# Side-chain recognition between an antibody Fv and an HMG box protein

The starting design is an antibody Fv modelled against an HMG box domain-containing protein from Rhizophagus irregularis. Every structure and effect described here is computed, and none has been confirmed by experiment.

Target sequence: MQEIIEANRRTLRENIDQNRLEFFPPPTLDPVITLDRLSYVNRRHPRNKSVTGFGILRYYVSLQGQIINCDEAVVGRVATEVWKSATAAEKRDYTNLSNQVKALIASQNRS

Starting design: VH: QVQLVQSGAEVKKPGASVKVSCKAFGYTSTEYEIHWVRQAPGQGLEWVGWIIMSMPKTNYAQKFQGRVTMTRDTSISTAYMELSRLRSDDTAVYYCARKLVVPRRFEIWGQGTMVTVSS VL: DIQMTQSPSSVSASVGDRVTIACRASESIREALNWYQQRPGKAPQLLIYAASKLASGVPSRFSGSGSGTDFTLTINSLQPEDFATYYCQQHLGSSITFGGGTKLEIK

Co-folded model of the target and the binder:
Amino acid sequence: MQEIIEANRRTLRENIDQNRLEFFPPPTLDPVITLDRLSYVNRRHPRNKSVTGFGILRYYVSLQGQIINCDEAVVGRVATEVWKSATAAEKRDYTNLSNQVKALIASQNRS
Amino acid sequence: QVQLVQSGAEVKKPGASVKVSCKAFGYTSTEYEIHWVRQAPGQGLEWVGWIIMSMPKTNYAQKFQGRVTMTRDTSISTAYMELSRLRSDDTAVYYCARKLVVPRRFEIWGQGTMVTVSS
Amino acid sequence: DIQMTQSPSSVSASVGDRVTIACRASESIREALNWYQQRPGKAPQLLIYAASKLASGVPSRFSGSGSGTDFTLTINSLQPEDFATYYCQQHLGSSITFGGGTKLEIK
Repeated sequence: MQEIIEANRRTLRENIDQNRLEFFPPPTLDPVITLDRLSYVNRRHPRNKSVTGFGILRYYVSLQGQIINCDEAVVGRVATEVWKSATAAEKRDYTNLSNQVKALIASQNRS
Repeated sequence: QVQLVQSGAEVKKPGASVKVSCKAFGYTSTEYEIHWVRQAPGQGLEWVGWIIMSMPKTNYAQKFQGRVTMTRDTSISTAYMELSRLRSDDTAVYYCARKLVVPRRFEIWGQGTMVTVSS
Repeated sequence: DIQMTQSPSSVSASVGDRVTIACRASESIREALNWYQQRPGKAPQLLIYAASKLASGVPSRFSGSGSGTDFTLTINSLQPEDFATYYCQQHLGSSITFGGGTKLEIK
């Protein structure tokens, strides 16, 4: 039971580490595409405060988790581990993108 | 096993339209893009555009803007590319390729659809 | 759009030779570069991803290198089945750009 959960965590983490350049930088730097992807997954437009660099990384980790059939609890743990181990430069790509997405949401709300 | 299977060869006259299909087998998620890439005889690869399967968001290369329409039917895992006002220089093999959101590469390609535009 | 310039446009070489193909991006794409092999009459096949990583099943005589704007595909000890056209492709931006291709002809 606990061994299966830990094995799934190790498998997902190893997969991400072996393919690190597919996650850093983010798969796209386009904030419009990013907003659309986050909106689809959440079944609604994300609120401005909920868009973070970590949140975008977690979304992409969740896609990898779906490919290898991991549950969302394992996805959450792995995304946290990957974020904590990421360099400042790697995080900067994600936080810059999240700021662009926030600006896009704010612009849409003014109209 | 994931495969992309395209519709058969087409022969069209100038001014007509063509619609090519690309059906995905062995993958039920809609979290991927279908890209269309064409290749005229003896020429290189030319990106036409993409469609996101989970939503009808498209992105077309500038050269094809106004002449190309990409659609999809998620119930049968099929993407379509329609090219209108055909010219003889639209004669090419049209490939579809699947790009997962992660990883960002084309590992799976359709077999190609030859479209010939001639008088 | 990020422009990809590929050179040479063609090369003729003998079995056993080392061949080098260059690809240049108009702006930095970091390591967001893939290489594809296309044999006559076939769809392209992924060869190298992330500038230097071999796709599954690709022989070790293939290697990729580079970062930023300048990239190289190298084929060591050329084999008859390596007769093909090779394309680089960037994926950093929102659009996709291919190089013009390099046709490798075996003497």

Numbering is sequential along each chain and follows no antibody convention. Binder residues carry the prefix VH or VL, and residues without either belong to the target.

The Fv sits across a mostly helical surface. In CDR-H3, VH L100, VH V101 and VH V102 together cover target F23, P27, R37, Y60, L63 and I67, while VH P103 and VH R104 meet target E22. CDR-H2 lies against target I33, D36 and Y40. Salt bridges join VH E33 to target R37 and VH K57 to target D36. VL reaches target Q18, L21 and P25. Each mutant is made from, and compared with, the best design at that point, called the parent.

1. VL A50→I enlarges a CDR-L2 alanine that only grazes target L21. Introducing it is predicted to keep the binder's affinity about where it is. The isoleucine rests against target L21 and E22, while elsewhere VH P56 meets target Y40 and VH E31 leaves target L63. There appears to be room for a larger group but little reward for filling it, and the starting design remains the parent.

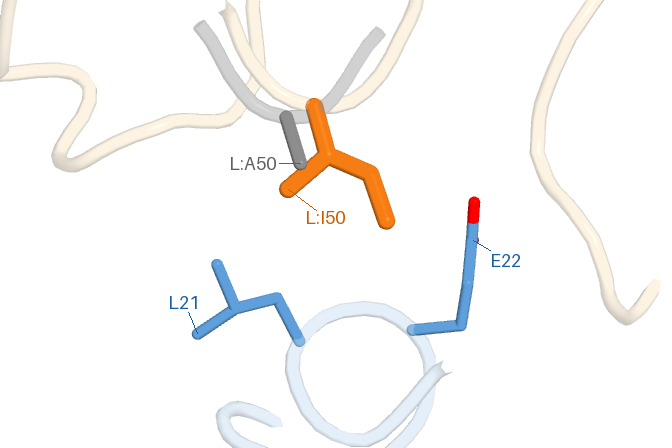
VL A50→I beside target L21 and E22, with the old side chain in gray, the new one in orange and target residues in blue. In every panel, a dashed line is a polar contact in that particular model; the discussion ignores those that don't recur across predictions.

2. VH S54→N puts an amide in place of a CDR-H2 serine that lies against target Y40. The computed effect on binding is neutral, and the edit is set aside. The contact with Y40 becomes a hydrogen bond from the binder's backbone. Such a bond does not require an asparagine side chain, which may be why the edit offers no advantage.

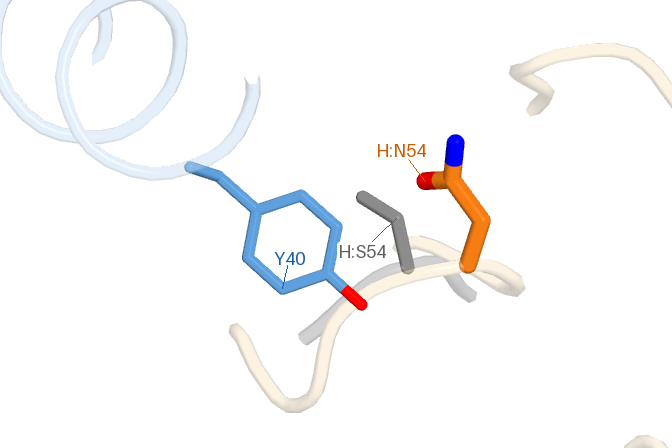
VH S54→N next to target Y40.

3. VH M55→Y places an aromatic ring where a CDR-H2 methionine touches target D36 and Y40. Given this edit, the mutant is expected to roughly equal the parent in binding. The tyrosine keeps both neighbours, reaches target R37 and hydrogen bonds to the backbone of target I33. The cost of stripping water from its hydroxyl may cancel these gains. Methionine stays.

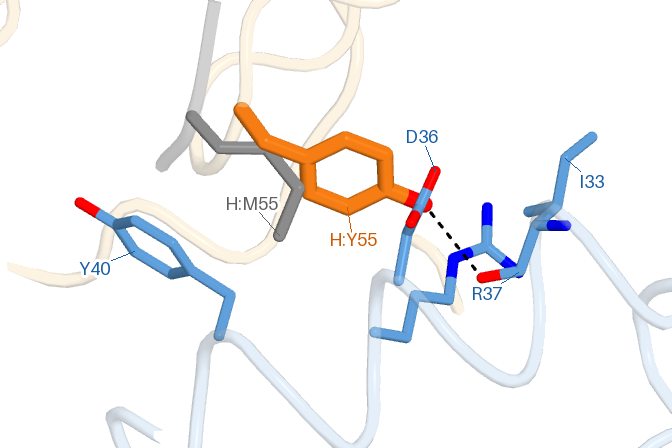
VH M55→Y among target I33, D36, R37 and Y40.

4. VL R30→K shortens a basic CDR-L1 side chain that leans on target P25. The model indicates essentially unaltered binding. The lysine retains the positive charge but hardly reaches the proline, suggesting that close packing here contributes little. The parent keeps its arginine.

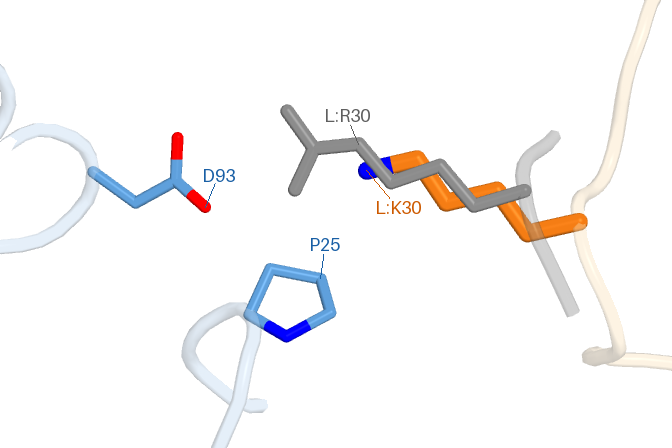
VL R30→K with target P25 and D93.

5. VL Y49→I replaces a framework tyrosine in marginal contact with target N19. Introducing the isoleucine leaves predicted affinity about the same, and it is not kept. It just brushes target E22, while hydrogen bonds appear from the VH S54 backbone to target Y40 and from VL K53 to target N19. Exchanging one glancing contact for another probably matters little.

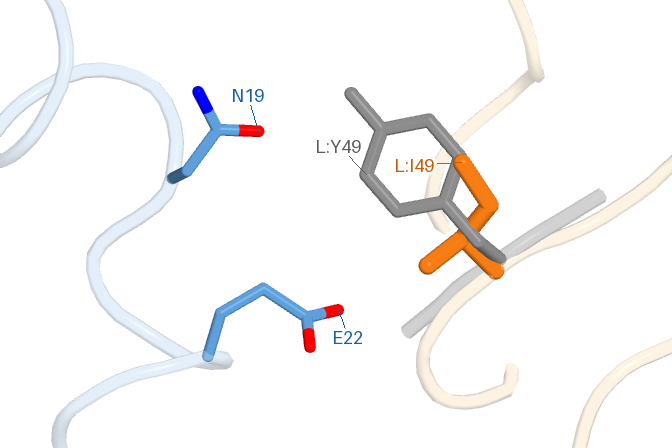
VL Y49→I near target N19 and E22.

6. VH V102→I adds a carbon to a CDR-H3 valine nestled among target F23, P27 and Y60. The modelled effect on binding is neutral. The isoleucine holds the same neighbours and extends to target E22, while VH E31 loses touch with target L63. This nonpolar patch seems to accept either branched side chain, and valine is retained.

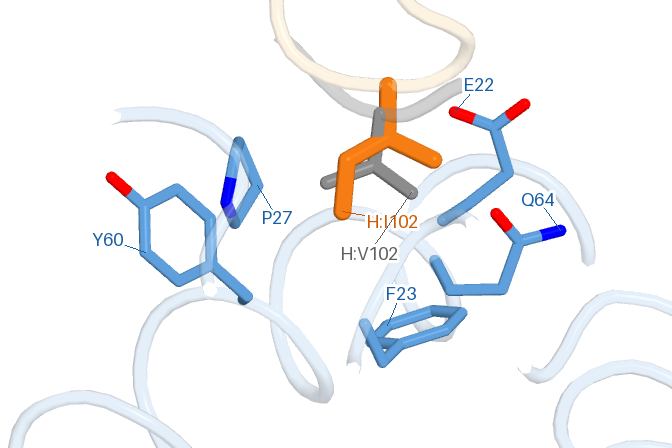
VH V102→I among target E22, F23, P27, Y60 and Q64.

7. VH R104→M removes the charge from a CDR-H3 residue that forms a salt bridge with target E22, hydrogen bonds to the backbone of target L21 and P27, and lies against E22 and P27. The mutant is expected to match the parent in binding. Methionine preserves the packing with P27 and a hydrogen bond from its own backbone to E22, and VH K99 now sits near the like charge of target R37. The contacts do not explain why losing so much polar bonding costs so little. The parent is unchanged.

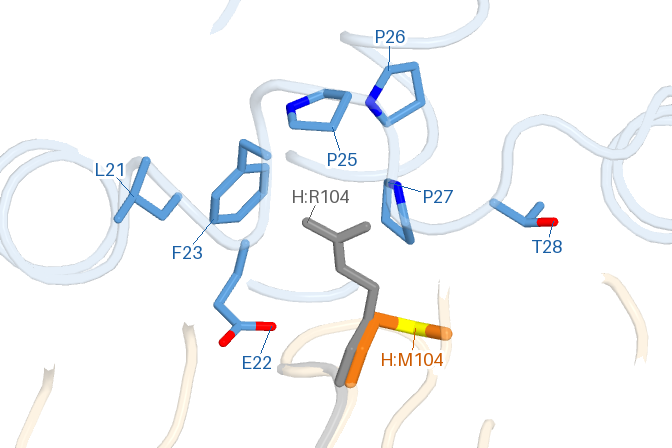
VH R104→M alongside target L21, E22, F23 and P25 to T28.

8. VH S54→M sets a long nonpolar side chain in place of the serine touching target Y40. The model returns about the same binding. Methionine also rests on Y40 without finding another partner, and VH E31 parts from target L63. Since serine, asparagine and methionine fare alike, the position appears undemanding, and serine stays.

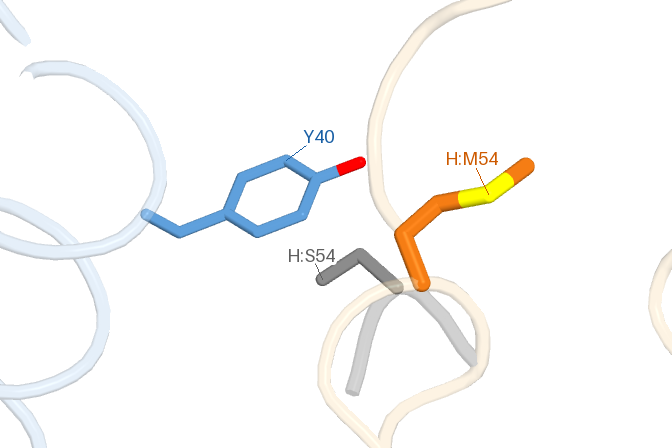
VH S54→M next to target Y40.

9. VH P103→R exchanges a CDR-H3 proline lying against target E22 for a flexible, basic residue. Introducing it raises predicted affinity, and this mutant becomes the parent. The arginine hydrogen bonds to target Q64, and its neighbours adjust: VH V102 trades target P27 for L63, and VH R104 meets target P25 while giving up its salt bridge with E22. The gain may come from the new bond, from releasing the proline's constraint on the loop, or from both.

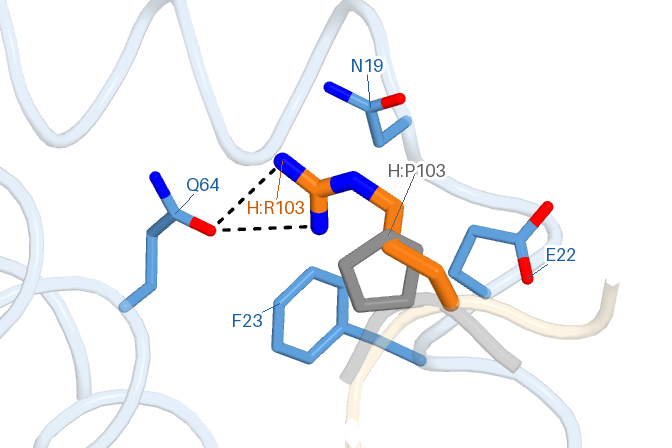
VH P103→R with target N19, E22, F23 and Q64.

10. VL R30→Y replaces an arginine that, in the current parent, touches target P25 and pairs with target D93. Given the tyrosine, the mutant is expected to bind about as well as the parent. The ring finds no lasting contact. VH R104 also loses its packing with target P25 and P27, and VL A50 with target L21, while VH E31 gains a hydrogen bond to target Y59. The D93 salt bridge thus looks dispensable, perhaps because water screens it. The edit is not carried forward.

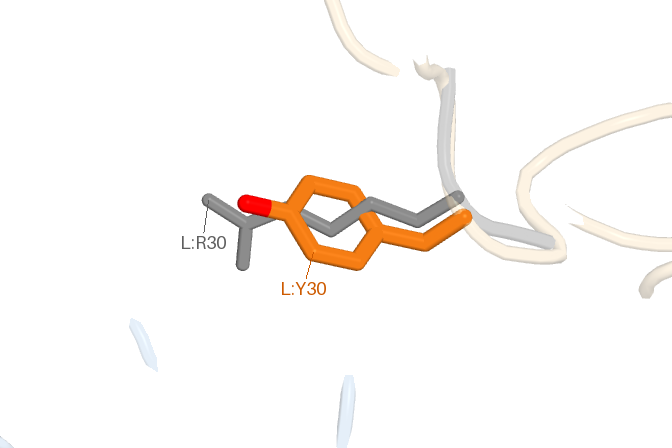
VL R30→Y, with the old binder laid onto the new pose and no target residue close enough to be drawn.

11. VH E31→D shortens a CDR-H1 acid that now only skims target Q66. The effect on predicted binding is neutral. The aspartate makes faint contact with target L63 and Q66, and VH V102 picks up target Q64. Neither acid has a charged partner here, which probably makes its length unimportant. Glutamate remains.

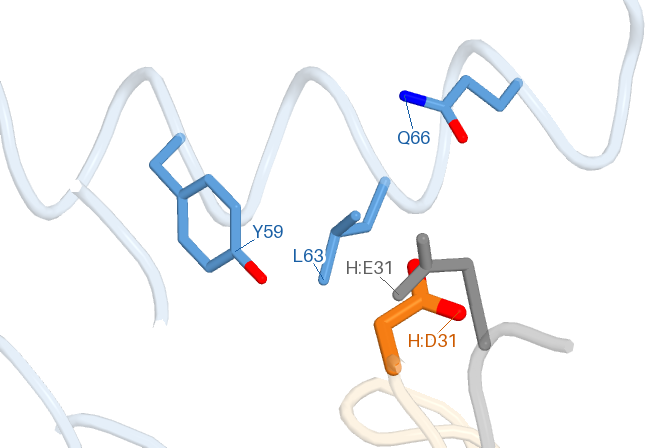
VH E31→D near target Y59, L63 and Q66.

12. VH I52→D puts an acid in place of a CDR-H2 isoleucine that has no persistent contact with the target. The model indicates greatly improved binding, and the mutant becomes the parent. The aspartate forms a salt bridge with target R37. In addition, VH P56 settles against target Y40, and VH R103 closes on target E22 to form another salt bridge. The likely reason is that a carboxylate complements the target's arginine as a hydrocarbon cannot, and that this pairing helps seat both loops.

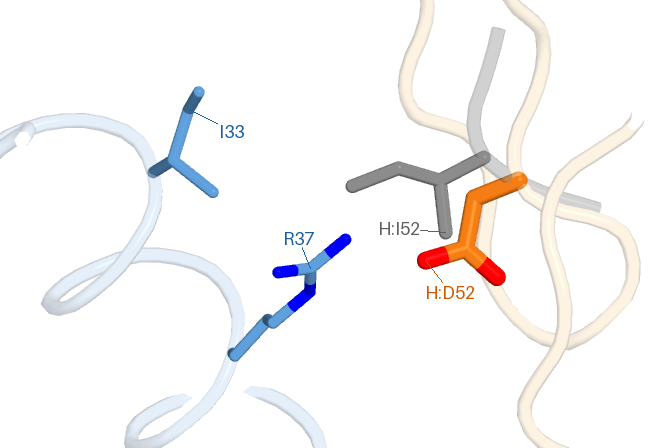
VH I52→D with target I33 and R37.

13. VH D52→H substitutes an imidazole ring for the carboxylate paired with target R37. Introducing it lowers predicted affinity, so aspartate is kept. The histidine has no stable partner, and packing is lost between VH W50 and target I33, VH M55 and target D36, and VH V101 and target R37. VL K53 gains a hydrogen bond to the backbone of target Q18. That both histidine and isoleucine trail aspartate suggests a need for a compact negative group.

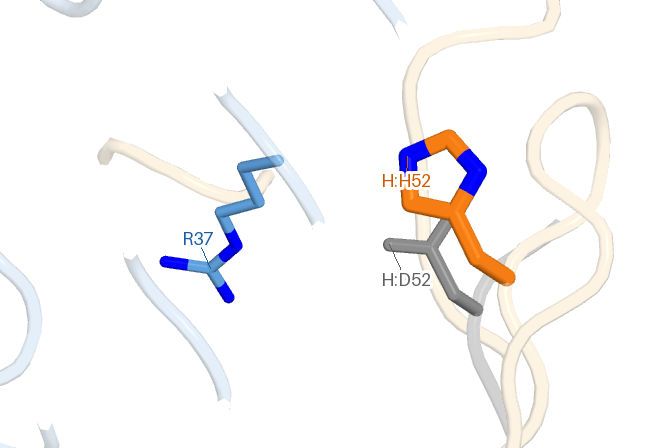
VH D52→H near target R37.

14. VH Y27→F removes the hydroxyl from a CDR-H1 tyrosine that does not consistently touch the target. The computed effect on binding is neutral. Phenylalanine is similarly uninvolved, although VH V101 loses contact with target R37. The hydroxyl seems to play little part in recognition, and the parent stands.

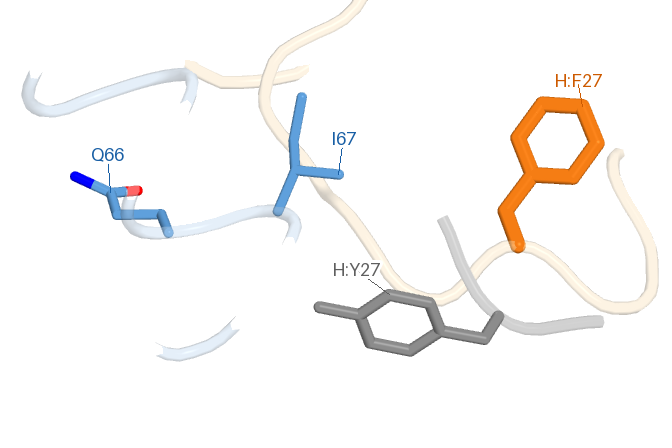
VH Y27→F with target Q66 and I67.

15. VH R103→K changes the basic group of a residue that lies against target N19 and E22, forms a salt bridge with E22 and hydrogen bonds to target Q64. Given this edit, the mutant is expected to fall short of the parent in binding. Lysine scarcely reaches E22 or Q64. The VH D52 salt bridge to target R37 disappears, as do the VH R104 packing with E22 and the VH R105 bond to N19, though VL K53 bonds to the backbone of target Q18. Charge alone appears insufficient, probably because arginine's broad guanidinium group can serve several partners at once. Arginine stays.

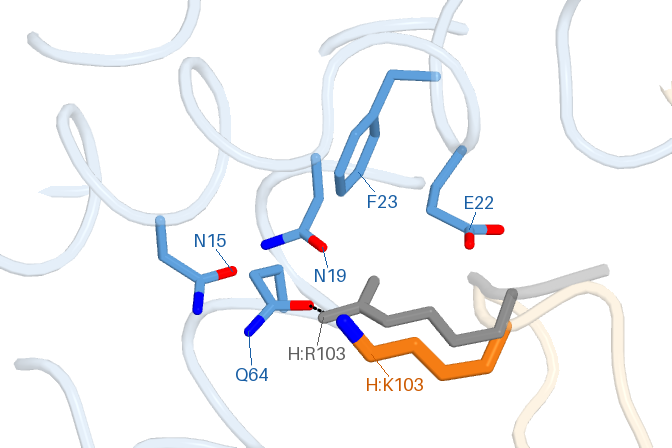
VH R103→K among target N15, N19, E22, F23 and Q64.

16. VH R105→L puts a nonpolar side chain in place of a CDR-H3 arginine that hydrogen bonds to target N19 and lies against target E22 in a salt bridge. The model indicates impaired binding, and the edit is dropped. Leucine only grazes E22. VH R103 loses its bond to target Q64 and VH D52 its bridge to target R37, while VL K53 again finds the backbone of target Q18. The arginine plausibly helps hold a pose on which those other polar contacts depend.

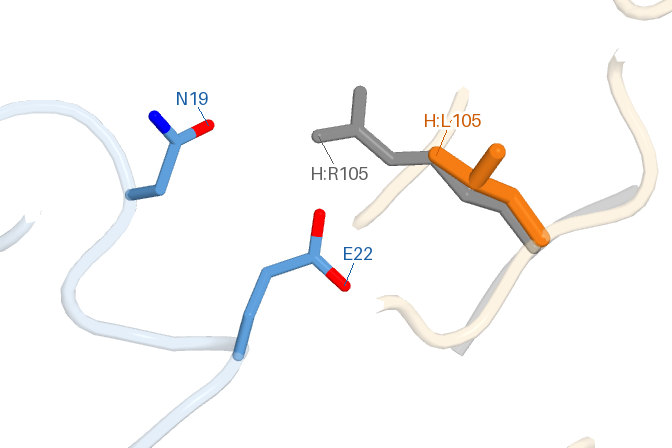
VH R105→L beside target N19 and E22.

17. VH K57→I replaces a CDR-H2 lysine that touches target I33 and forms a salt bridge with target D36. Introducing the isoleucine is predicted to raise affinity, and the edit is kept. The new side chain packs against target D36 and R37, VH M55 withdraws from D36, and VH T30 gains a hydrogen bond to target Q66. Removing a positive charge near R37 may favor that residue's pairing with the binder's acids, and snug packing may be worth more than the lysine's salt bridge.

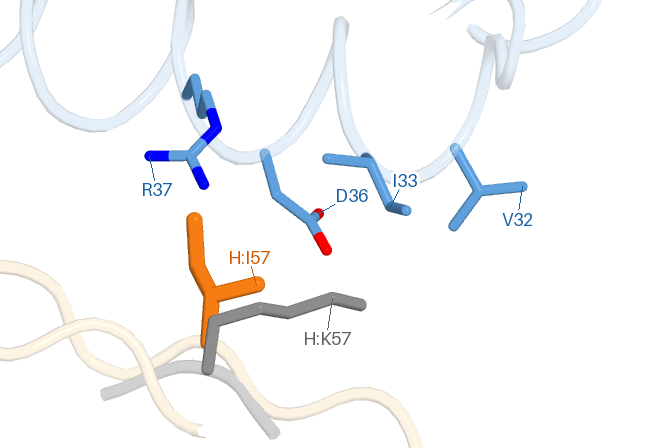
VH K57→I among target V32, I33, D36 and R37.

The best design of the series carries VH I52→D, VH K57→I and VH P103→R, with VL unchanged. Its predicted binding is far better than that of the starting design, and its interface is modelled with confidence.

Final design: VH: QVQLVQSGAEVKKPGASVKVSCKAFGYTSTEYEIHWVRQAPGQGLEWVGWIDMSMPITNYAQKFQGRVTMTRDTSISTAYMELSRLRSDDTAVYYCARKLVVRRRFEIWGQGTMVTVSS VL: DIQMTQSPSSVSASVGDRVTIACRASESIREALNWYQQRPGKAPQLLIYAASKLASGVPSRFSGSGSGTDFTLTINSLQPEDFATYYCQQHLGSSITFGGGTKLEIK

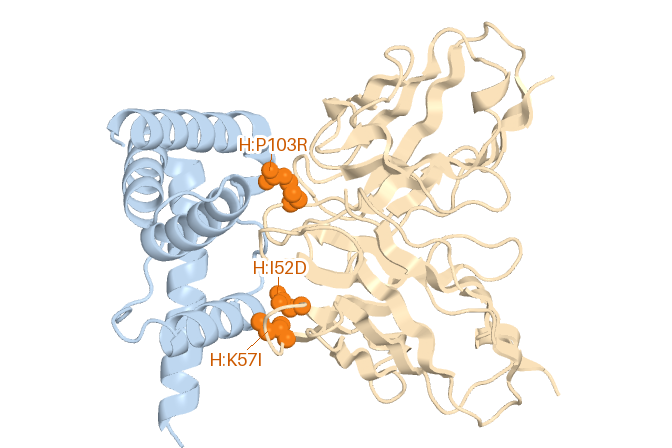
The whole final complex, with the target in pale blue, the binder in pale orange and the side chains that differ from the start as orange spheres.

The predictions favor a binder that complements two charged sites on the target. At target R37, they favor a short acid at VH 52, which shares the arginine with VH E33, and isoleucine over lysine at VH 57. Around target N19, E22 and Q64, they favor arginine at both VH 103 and VH 105. Nonpolar contacts accompany these pairings: VH V101 and VH V102 together cover target F23, Y60 and L63, and CDR-H2 covers target I33 and Y40.

The choices to avoid, by the same predictions, are isoleucine or histidine at VH 52, proline or lysine at VH 103, and leucine at VH 105. Extra bulk at VH 54, VH 55 or VH 102 brings no clear benefit, nor do the edits tried in CDR-H1 and VL. Salt bridges also differ in worth: those from VH 57, VH 104 and VL 30 can be given up without an evident penalty, whereas the best modelled binding goes with VH D52 paired to target R37, and VH R103 and VH R105 paired to target E22.